User: The target is the chromosome-partitioning ATPase Soj from Bifidobacterium.

Target sequence: MNTNTKTVAFVNLKGGVGKTTSAIGTAEALTRLGRTVTVRDADPSGAATLWAHKAESAGRPLPFGVEVVNRFTVAAPAEEEWVLIDTPPLQTDLVEAAVDAADLVLLVTTTGPIDLERMLETIRQINKPSSVLLTQTRYGTRSLRHAEEFLAENGLARCQETIPYKEAMRLASDEGRFPSASGYGLIARELSDAFAA

Starting nanobody, numbered sequentially along the chain: EVQLVESGGGLVQPGGSLRLSCTTSTSLNVFFVMGWYRQAPGKQRELVASIIGGRRIYYADSMKGRFTISRDNARNTVFLEMNNLTTEDTAVYYCNAKSAGLVSNKKDYWGQGTQVTVSS

Structure prediction before any mutation:
Amino acid sequence: MNTNTKTVAFVNLKGGVGKTTSAIGTAEALTRLGRTVTVRDADPSGAATLWAHKAESAGRPLPFGVEVVNRFTVAAPAEEEWVLIDTPPLQTDLVEAAVDAADLVLLVTTTGPIDLERMLETIRQINKPSSVLLTQTRYGTRSLRHAEEFLAENGLARCQETIPYKEAMRLASDEGRFPSASGYGLIARELSDAFAA
Amino acid sequence: EVQLVESGGGLVQPGGSLRLSCTTSTSLNVFFVMGWYRQAPGKQRELVASIIGGRRIYYADSMKGRFTISRDNARNTVFLEMNNLTTEDTAVYYCNAKSAGLVSNKKDYWGQGTQVTVSS
């Protein structure tokens, strides 16, 4: 067993907030930093696996593995330096196993007020170190400022960088590609620095 | 308010053992890093051992093999078991915790310290 493997679980409360995109984008960014990475697809939708298939079919296979896992394999030892888990919806045995396997949970959410309130409730259910990743942001908006203030006022940890809303990001998912300037390079650096502590 | 309370310090003879405890006011799982530092008179504070994430353990080189860090999530407690103590281990030992905030919003929490004195 490789005890140096860093395991991060990506969790959300609802679809469409960019959880799978964030797992794939972070994996790609870590790979560009020279790290070995594997993505474990624990979501029954199979979105990460579909992404990998689209990339391969287009002649641009992902530079990291994507593997389907179940509650028995999600925590299996890995040879890679990084394991990123794309989790299933909450309230399943598999999400519990995925969170238990993780060193850190990234809670992926948009800046919507209802999303933020639900996220606060979710943190109480997670017995692991966790940090919020804000996605689909628009710089300079009241909603982004409100989200940042909400997290600060409630003492909640977050990634310093946010992931902006971009049409290119939606197209990247549809085509199995990574858009340039996606923001995940900065997330990958934040994660690397945190684990080096 | 997050509070860390150390206990278990005291006077011990060379070659002896002590177990330090650090009890937190919150679940240990809200912290990304927990660890022990020490400061001997006239010296800078130095890292002894840490747990990063839920399971990654680091020991400073001089403590390897003699000291063991562990945690009990049910009791919100982090332990430092110290064996084969020498007079050079005499110091105030501090519990430290860092939140799961990455880089820019990481918060650092410290206990008040517990004295360990190794003398014959």

All structures and binding effects here come from computed models of the complex, not from measurements.

Give me a call on the binder substitutions R55F and L102G together: keep, cut, or indifferent?

Reply: Cut; predicted binding worsens sharply. In the starting binder, R55 in CDR2 forms a salt bridge with target D103, and L102 in CDR3 rests against target E190. Phenylalanine has no charge and glycine no side chain. The variant cannot be placed reliably, and neither substitution can be blamed alone.

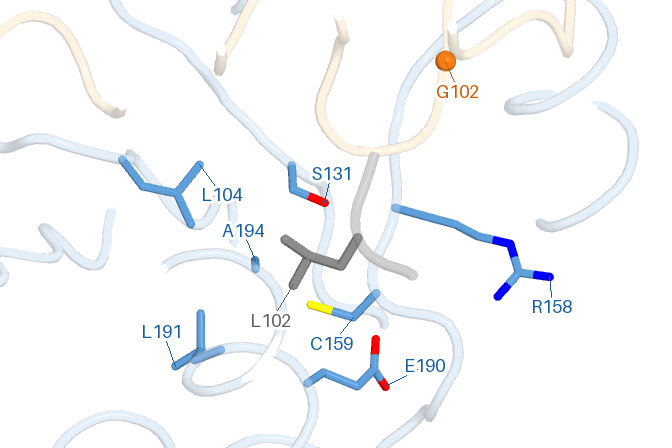
L102G laid onto the earlier pose near target R158, E190 and A194, with the old side chain gray, the new one orange and target residues blue. In every panel, a dashed line is a polar contact in that particular model; the text goes by what most predictions agree on, which may be fewer bonds.

User: Can the R55K variant out-bind the current lead?

Reply: No, it is predicted to tie. Lysine keeps the salt bridge with target D103 and adds a hydrogen bond to the backbone of target A101. Either positive side chain seems to serve, so the starting design stays.

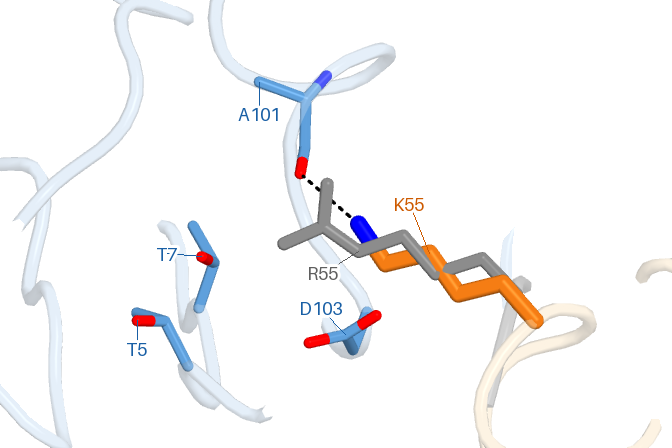
R55K with target A101 and D103.

User: State how F31L with I52Y alters the interaction between binder and target.

Reply: The predicted interaction is diminished. Binder F31 in CDR1 only grazes target P129, while I52 in CDR2 sits against target A197. The variant has no dependable pose, so it is unclear whether the smaller residue at 31, the larger one at 52, or both are responsible.

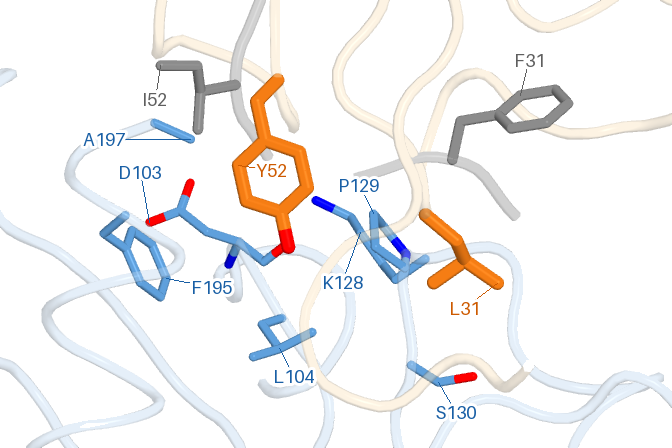
F31L and I52Y laid onto the earlier pose near target P129, F195 and A197.

User: Is the effect of G54K on affinity positive, negative, or null?

Reply: Negative, by prediction. Binder G54 in CDR2 has no consistent target contact, and with lysine the complex becomes uncertain. The loop may need glycine's flexibility, or the new charge may sit poorly near target K128, but the contacts don't settle it.

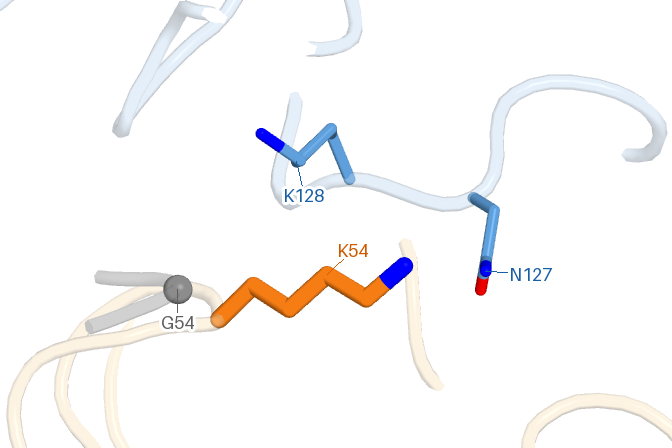
G54K with target N127 and K128.

User: Indicate whether F31W raises, lowers, or preserves binding.

Reply: It lowers predicted binding greatly. Binder F31 only brushes target P129, yet tryptophan leaves no reliable pose. Both variants that alter this position fare worse, so phenylalanine may help shape CDR1 despite its faint contact.

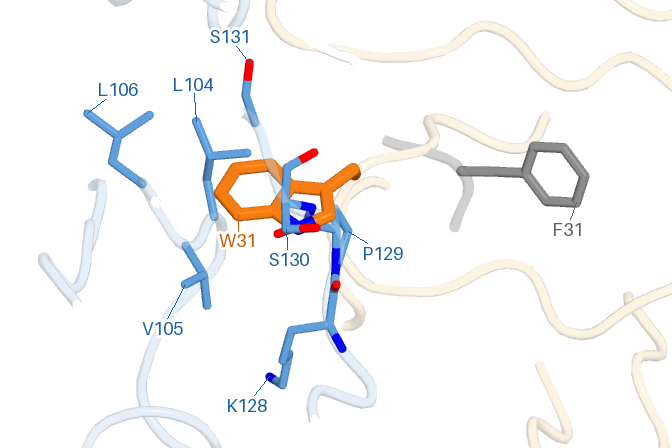
F31W laid onto the earlier pose near target L104, P129 and S130.

User: What is your call on R55W with R56E: keep, cut, or indifferent?

Reply: Cut; modelled binding is far worse. Binder R55 pairs with target D103, while R56 hydrogen-bonds to the backbone of target N4 and lies against N4 and F195. Glutamate might seem to suit the nearby target K6, but the pair turns a positive patch negative beside D103. That may explain the uncertain pose, though the two effects cannot be separated.

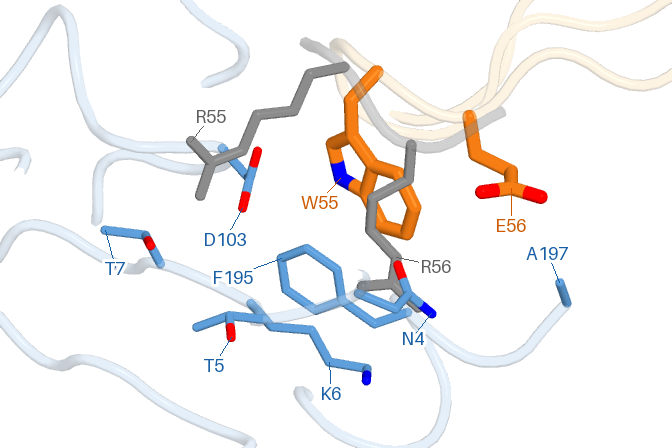
R55W and R56E with target N4, K6, D103 and F195.

User: Can the F32L variant out-bind the current lead?

Reply: Yes, it is predicted to. Binder F32 in CDR1 fills a hydrophobic patch formed by target L104, P129, A194 and F195. Leucine keeps all but P129. Elsewhere, binder I52 gains contact with target F195, R55 with A101 and K98 with A197, while S104 leaves target Q160. The smaller side chain probably lets the loops settle closer. This variant becomes the current lead.

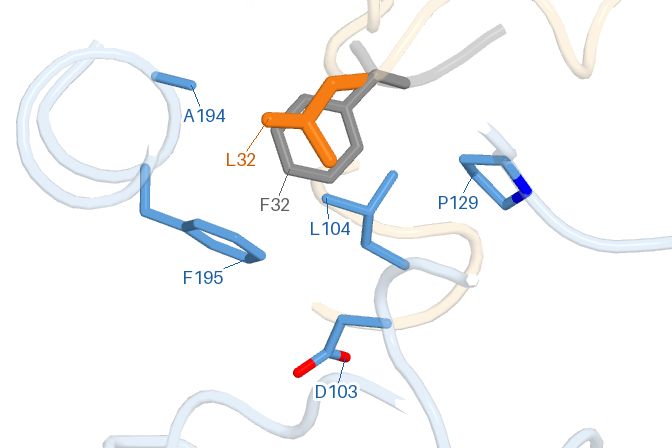
F32L with target L104, P129, A194 and F195.

User: How does R56Y alter the interaction?

Reply: The computed interaction is greatly diminished. In the current lead, binder R56 hydrogen-bonds to the backbone of target T3 and lies against D103. Tyrosine contacts only target N4, and binder R55 loses target A101. Arginine's reach and charge seem to outweigh any repulsion from target K6.

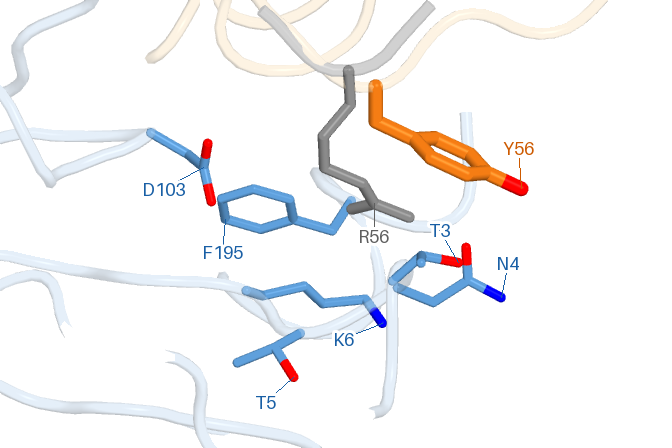
R56Y with target T3, N4, K6 and D103.

User: Is the effect of A100K positive, negative, or null?

Reply: Strongly negative in the prediction. Binder A100 in CDR3 makes a backbone hydrogen bond to target S131, and with lysine no trustworthy pose emerges. A backbone that comes this close probably leaves little room for a long, charged side chain.

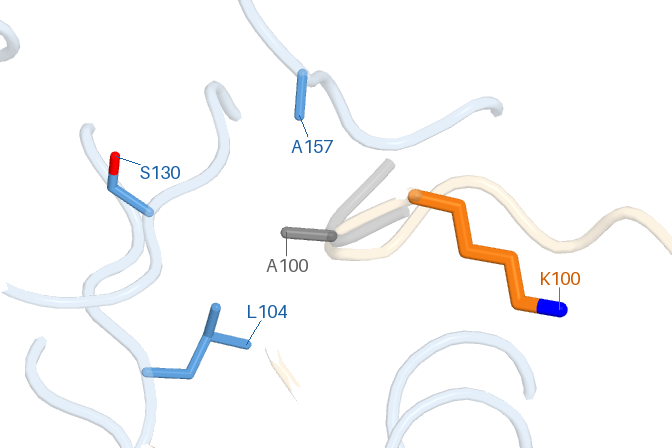
A100K with target L104, S130 and A157.

User: Does S99R raise, lower, or preserve binding?

Reply: It lowers predicted binding. Binder S99 in CDR3 skims target A157, whereas arginine reaches the backbone of target G155 and hydrogen-bonds to it. The contacts don't explain the loss, though accommodating a large charged group may cost more than the bond returns.

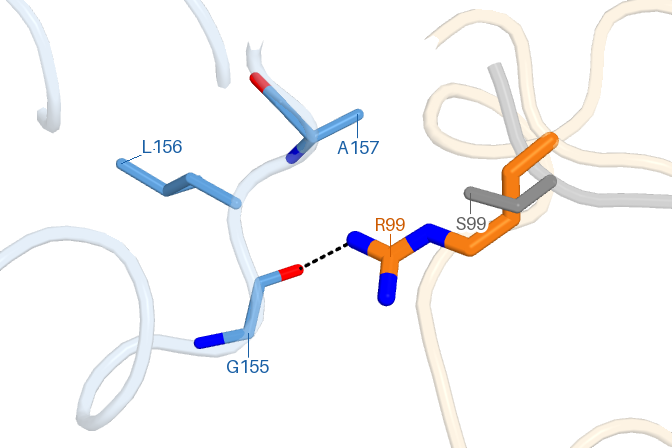
S99R with target G155, L156 and A157.

User: Give me a call on S99T: keep, cut, or indifferent?

Reply: Keep; predicted binding improves. Threonine makes only a glancing contact, with target A194 instead of A157, but its neighbors engage more closely. Binder A100 now meets target L104, and L102 gains a backbone-to-backbone hydrogen bond with target R158 and contact with Q160. Threonine's branched side chain may favor an extended CDR3 that pairs with the target's backbone. The gain comes even though binder R55 loses target A101 and D103. The current lead now carries F32L and S99T.

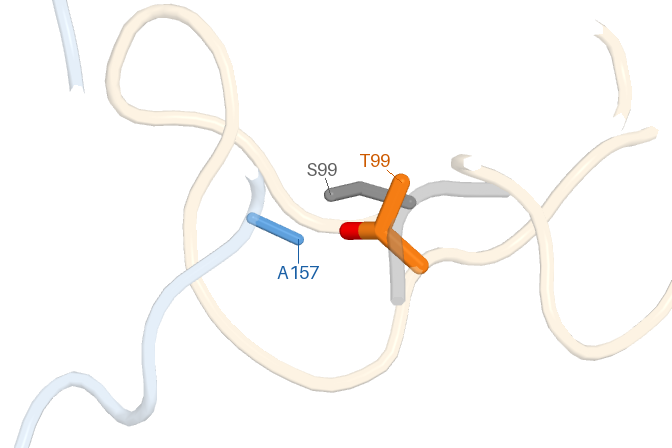
S99T with target A157.

User: Can the V103R variant out-bind it?

Reply: No, it is predicted to fall far short. Binder V103 in CDR3 nestles against target A157. Arginine gives that up and puts its positive charge near target R158. Binder L102 and K107 both lose target Q160, suggesting that the loop is displaced.

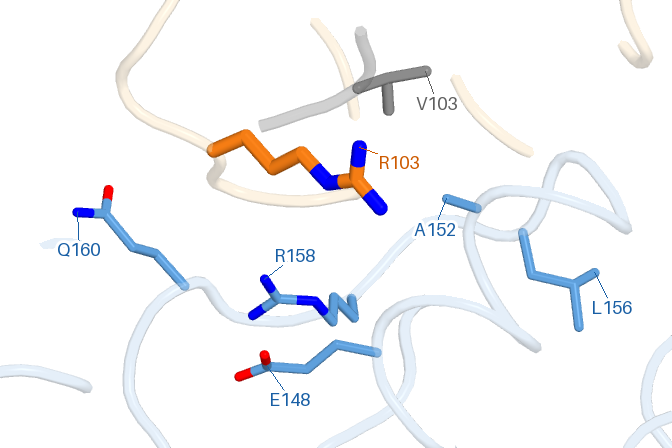
V103R with the old binder laid onto the new pose, near target L156, R158 and Q160.

User: State how V30L with R55N alters the interaction.

Reply: The predicted interaction is enhanced. Binder V30 in CDR1 lightly touches target G155 and A157, and leucine adds a faint contact with L156. Binder R55, by now paired with target D100, also sits near the like-charged K128; asparagine drops both interactions and merely brushes K128. Binder V103 gains target G155, while L32 loses target L104 and K107 its bond to Q160. This round alone cannot apportion the credit, and both substitutions join the current lead.

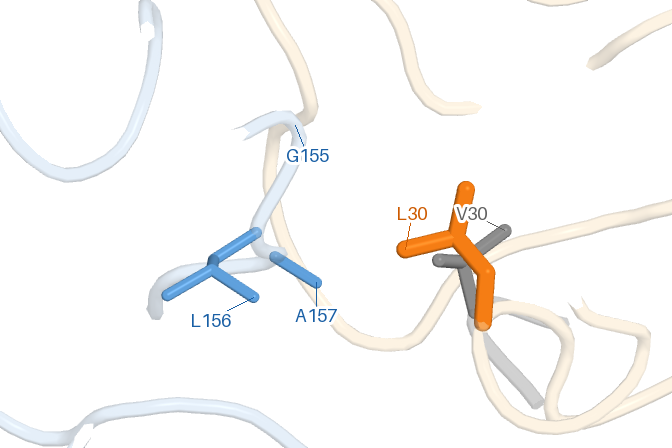
V30L with target G155, L156 and A157.

User: Is the effect of reverting with L30V positive, negative, or null?

Reply: Null, as modelled. Either side chain only skims the target around G155 and A157. Binder K107 gains bonds to target Q160 and E190, and V103 loses target G155, with no clear net change. That points to R55N as the likelier source of the previous gain. The current lead keeps L30.

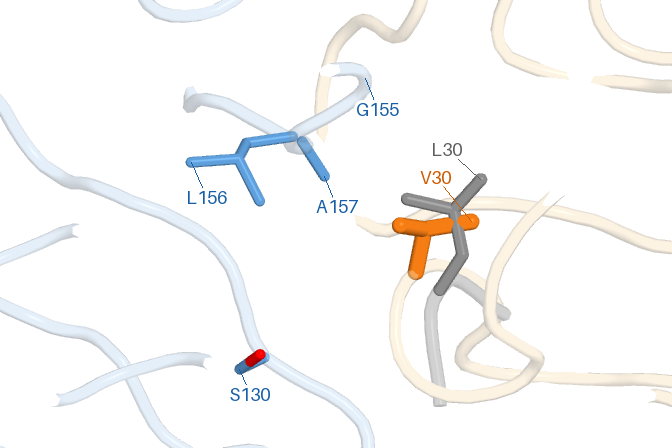
L30V with target S130, G155, L156 and A157.

User: Indicate whether V103R, in this new background, raises, lowers, or preserves binding.

Reply: It lowers predicted binding greatly. Arginine leaves target G155 and A157 for Q160, R189 and E190, and forms a salt bridge with D193. Binder L32 and R56 gain contacts, but A100 loses target L104 and L102 again loses Q160. Even with a charge partner, arginine seems to pull CDR3 out of the seat that valine fits.

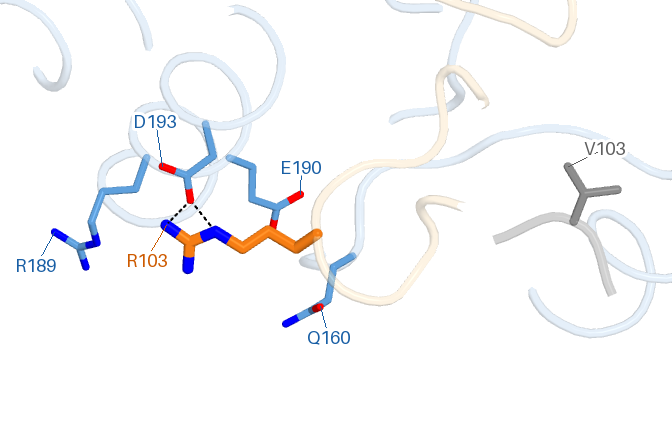
V103R with the old binder laid onto the new pose, near target Q160, R189, E190 and D193.

User: Keep, cut, or indifferent on N55K?

Reply: Indifferent; predicted binding is flat. Where asparagine just brushes target K128, lysine hydrogen-bonds to the backbone of target D100 but brings like charge near K128. These may cancel, and the tie suggests that removing charge is not the whole explanation for R55N. N55 stays.

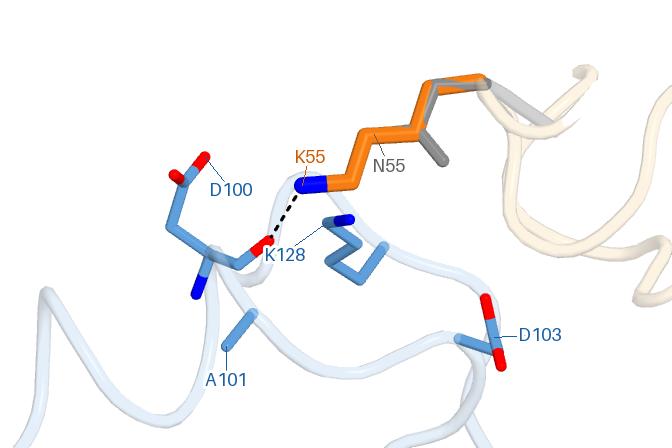
N55K with target D100, D103 and K128.

User: Can N55K with K107Q out-bind the current lead?

Reply: No, the prediction is a tie. Binder K55 again lies near target K128, this time without the hydrogen bond. In CDR3, K107 only grazes target Q160, and glutamine makes no consistent contact. Binder N29 loses its bond to the backbone of target I126, with no clear cost. Neither substitution is carried forward.

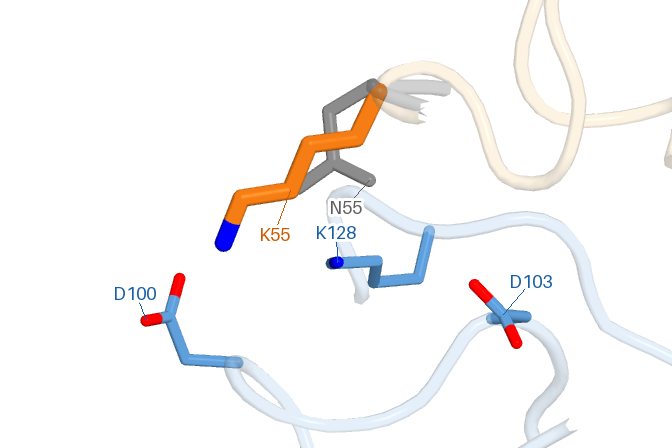
N55K with target D100, D103 and K128.

User: Which design is best overall?

Reply: The one carrying V30L, F32L, R55N and S99T. It is predicted to bind far better than the start, with a confidently modelled interface.

Its sequence: EVQLVESGGGLVQPGGSLRLSCTTSTSLNLFLVMGWYRQAPGKQRELVASIIGGNRIYYADSMKGRFTISRDNARNTVFLEMNNLTTEDTAVYYCNAKTAGLVSNKKDYWGQGTQVTVSS

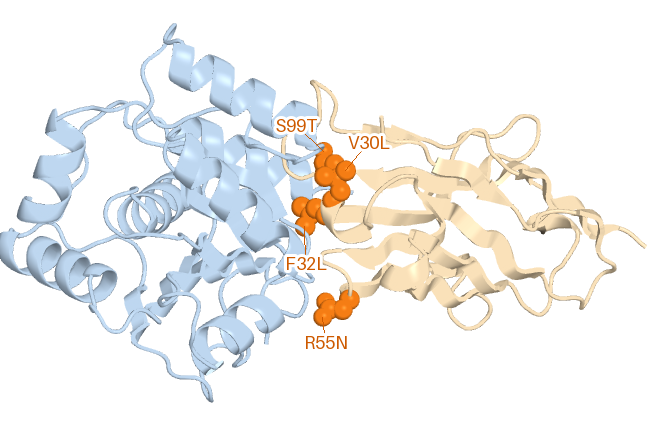
The whole final complex, with the target pale blue, the binder pale orange and side chains that differ from the start as orange spheres.

User: What does this target want from a binder?

Reply: The predictions favor compact hydrophobic residues against the target's P129, A194 and F195 patch. Leucine suits binder position 32 better than phenylalanine, with I52 alongside on target F195.

In CDR3 they favor modest side chains and close backbone pairing. Threonine is preferred at binder position 99. A100 bonds to target S131 and meets L104, L102 pairs with the backbone of target R158 and touches Q160, and V103 lies against target G155 and A157.

Polar contacts complete the modelled interface. Arginine is favored at binder position 56, where it ends up in a salt bridge with target D103. Binder N29 and framework N73 hydrogen-bond to target N127, and binder K98 to the backbone of target A196. Position 55 accepts asparagine or lysine, and position 30 valine or leucine.

The predictions disfavor long, positive side chains at binder positions 54, 99, 100 and 103, as well as tryptophan at 31 and tyrosine at 56. On this surface, a new hydrogen bond or salt bridge does not appear to make up for disturbing the fit of CDR3.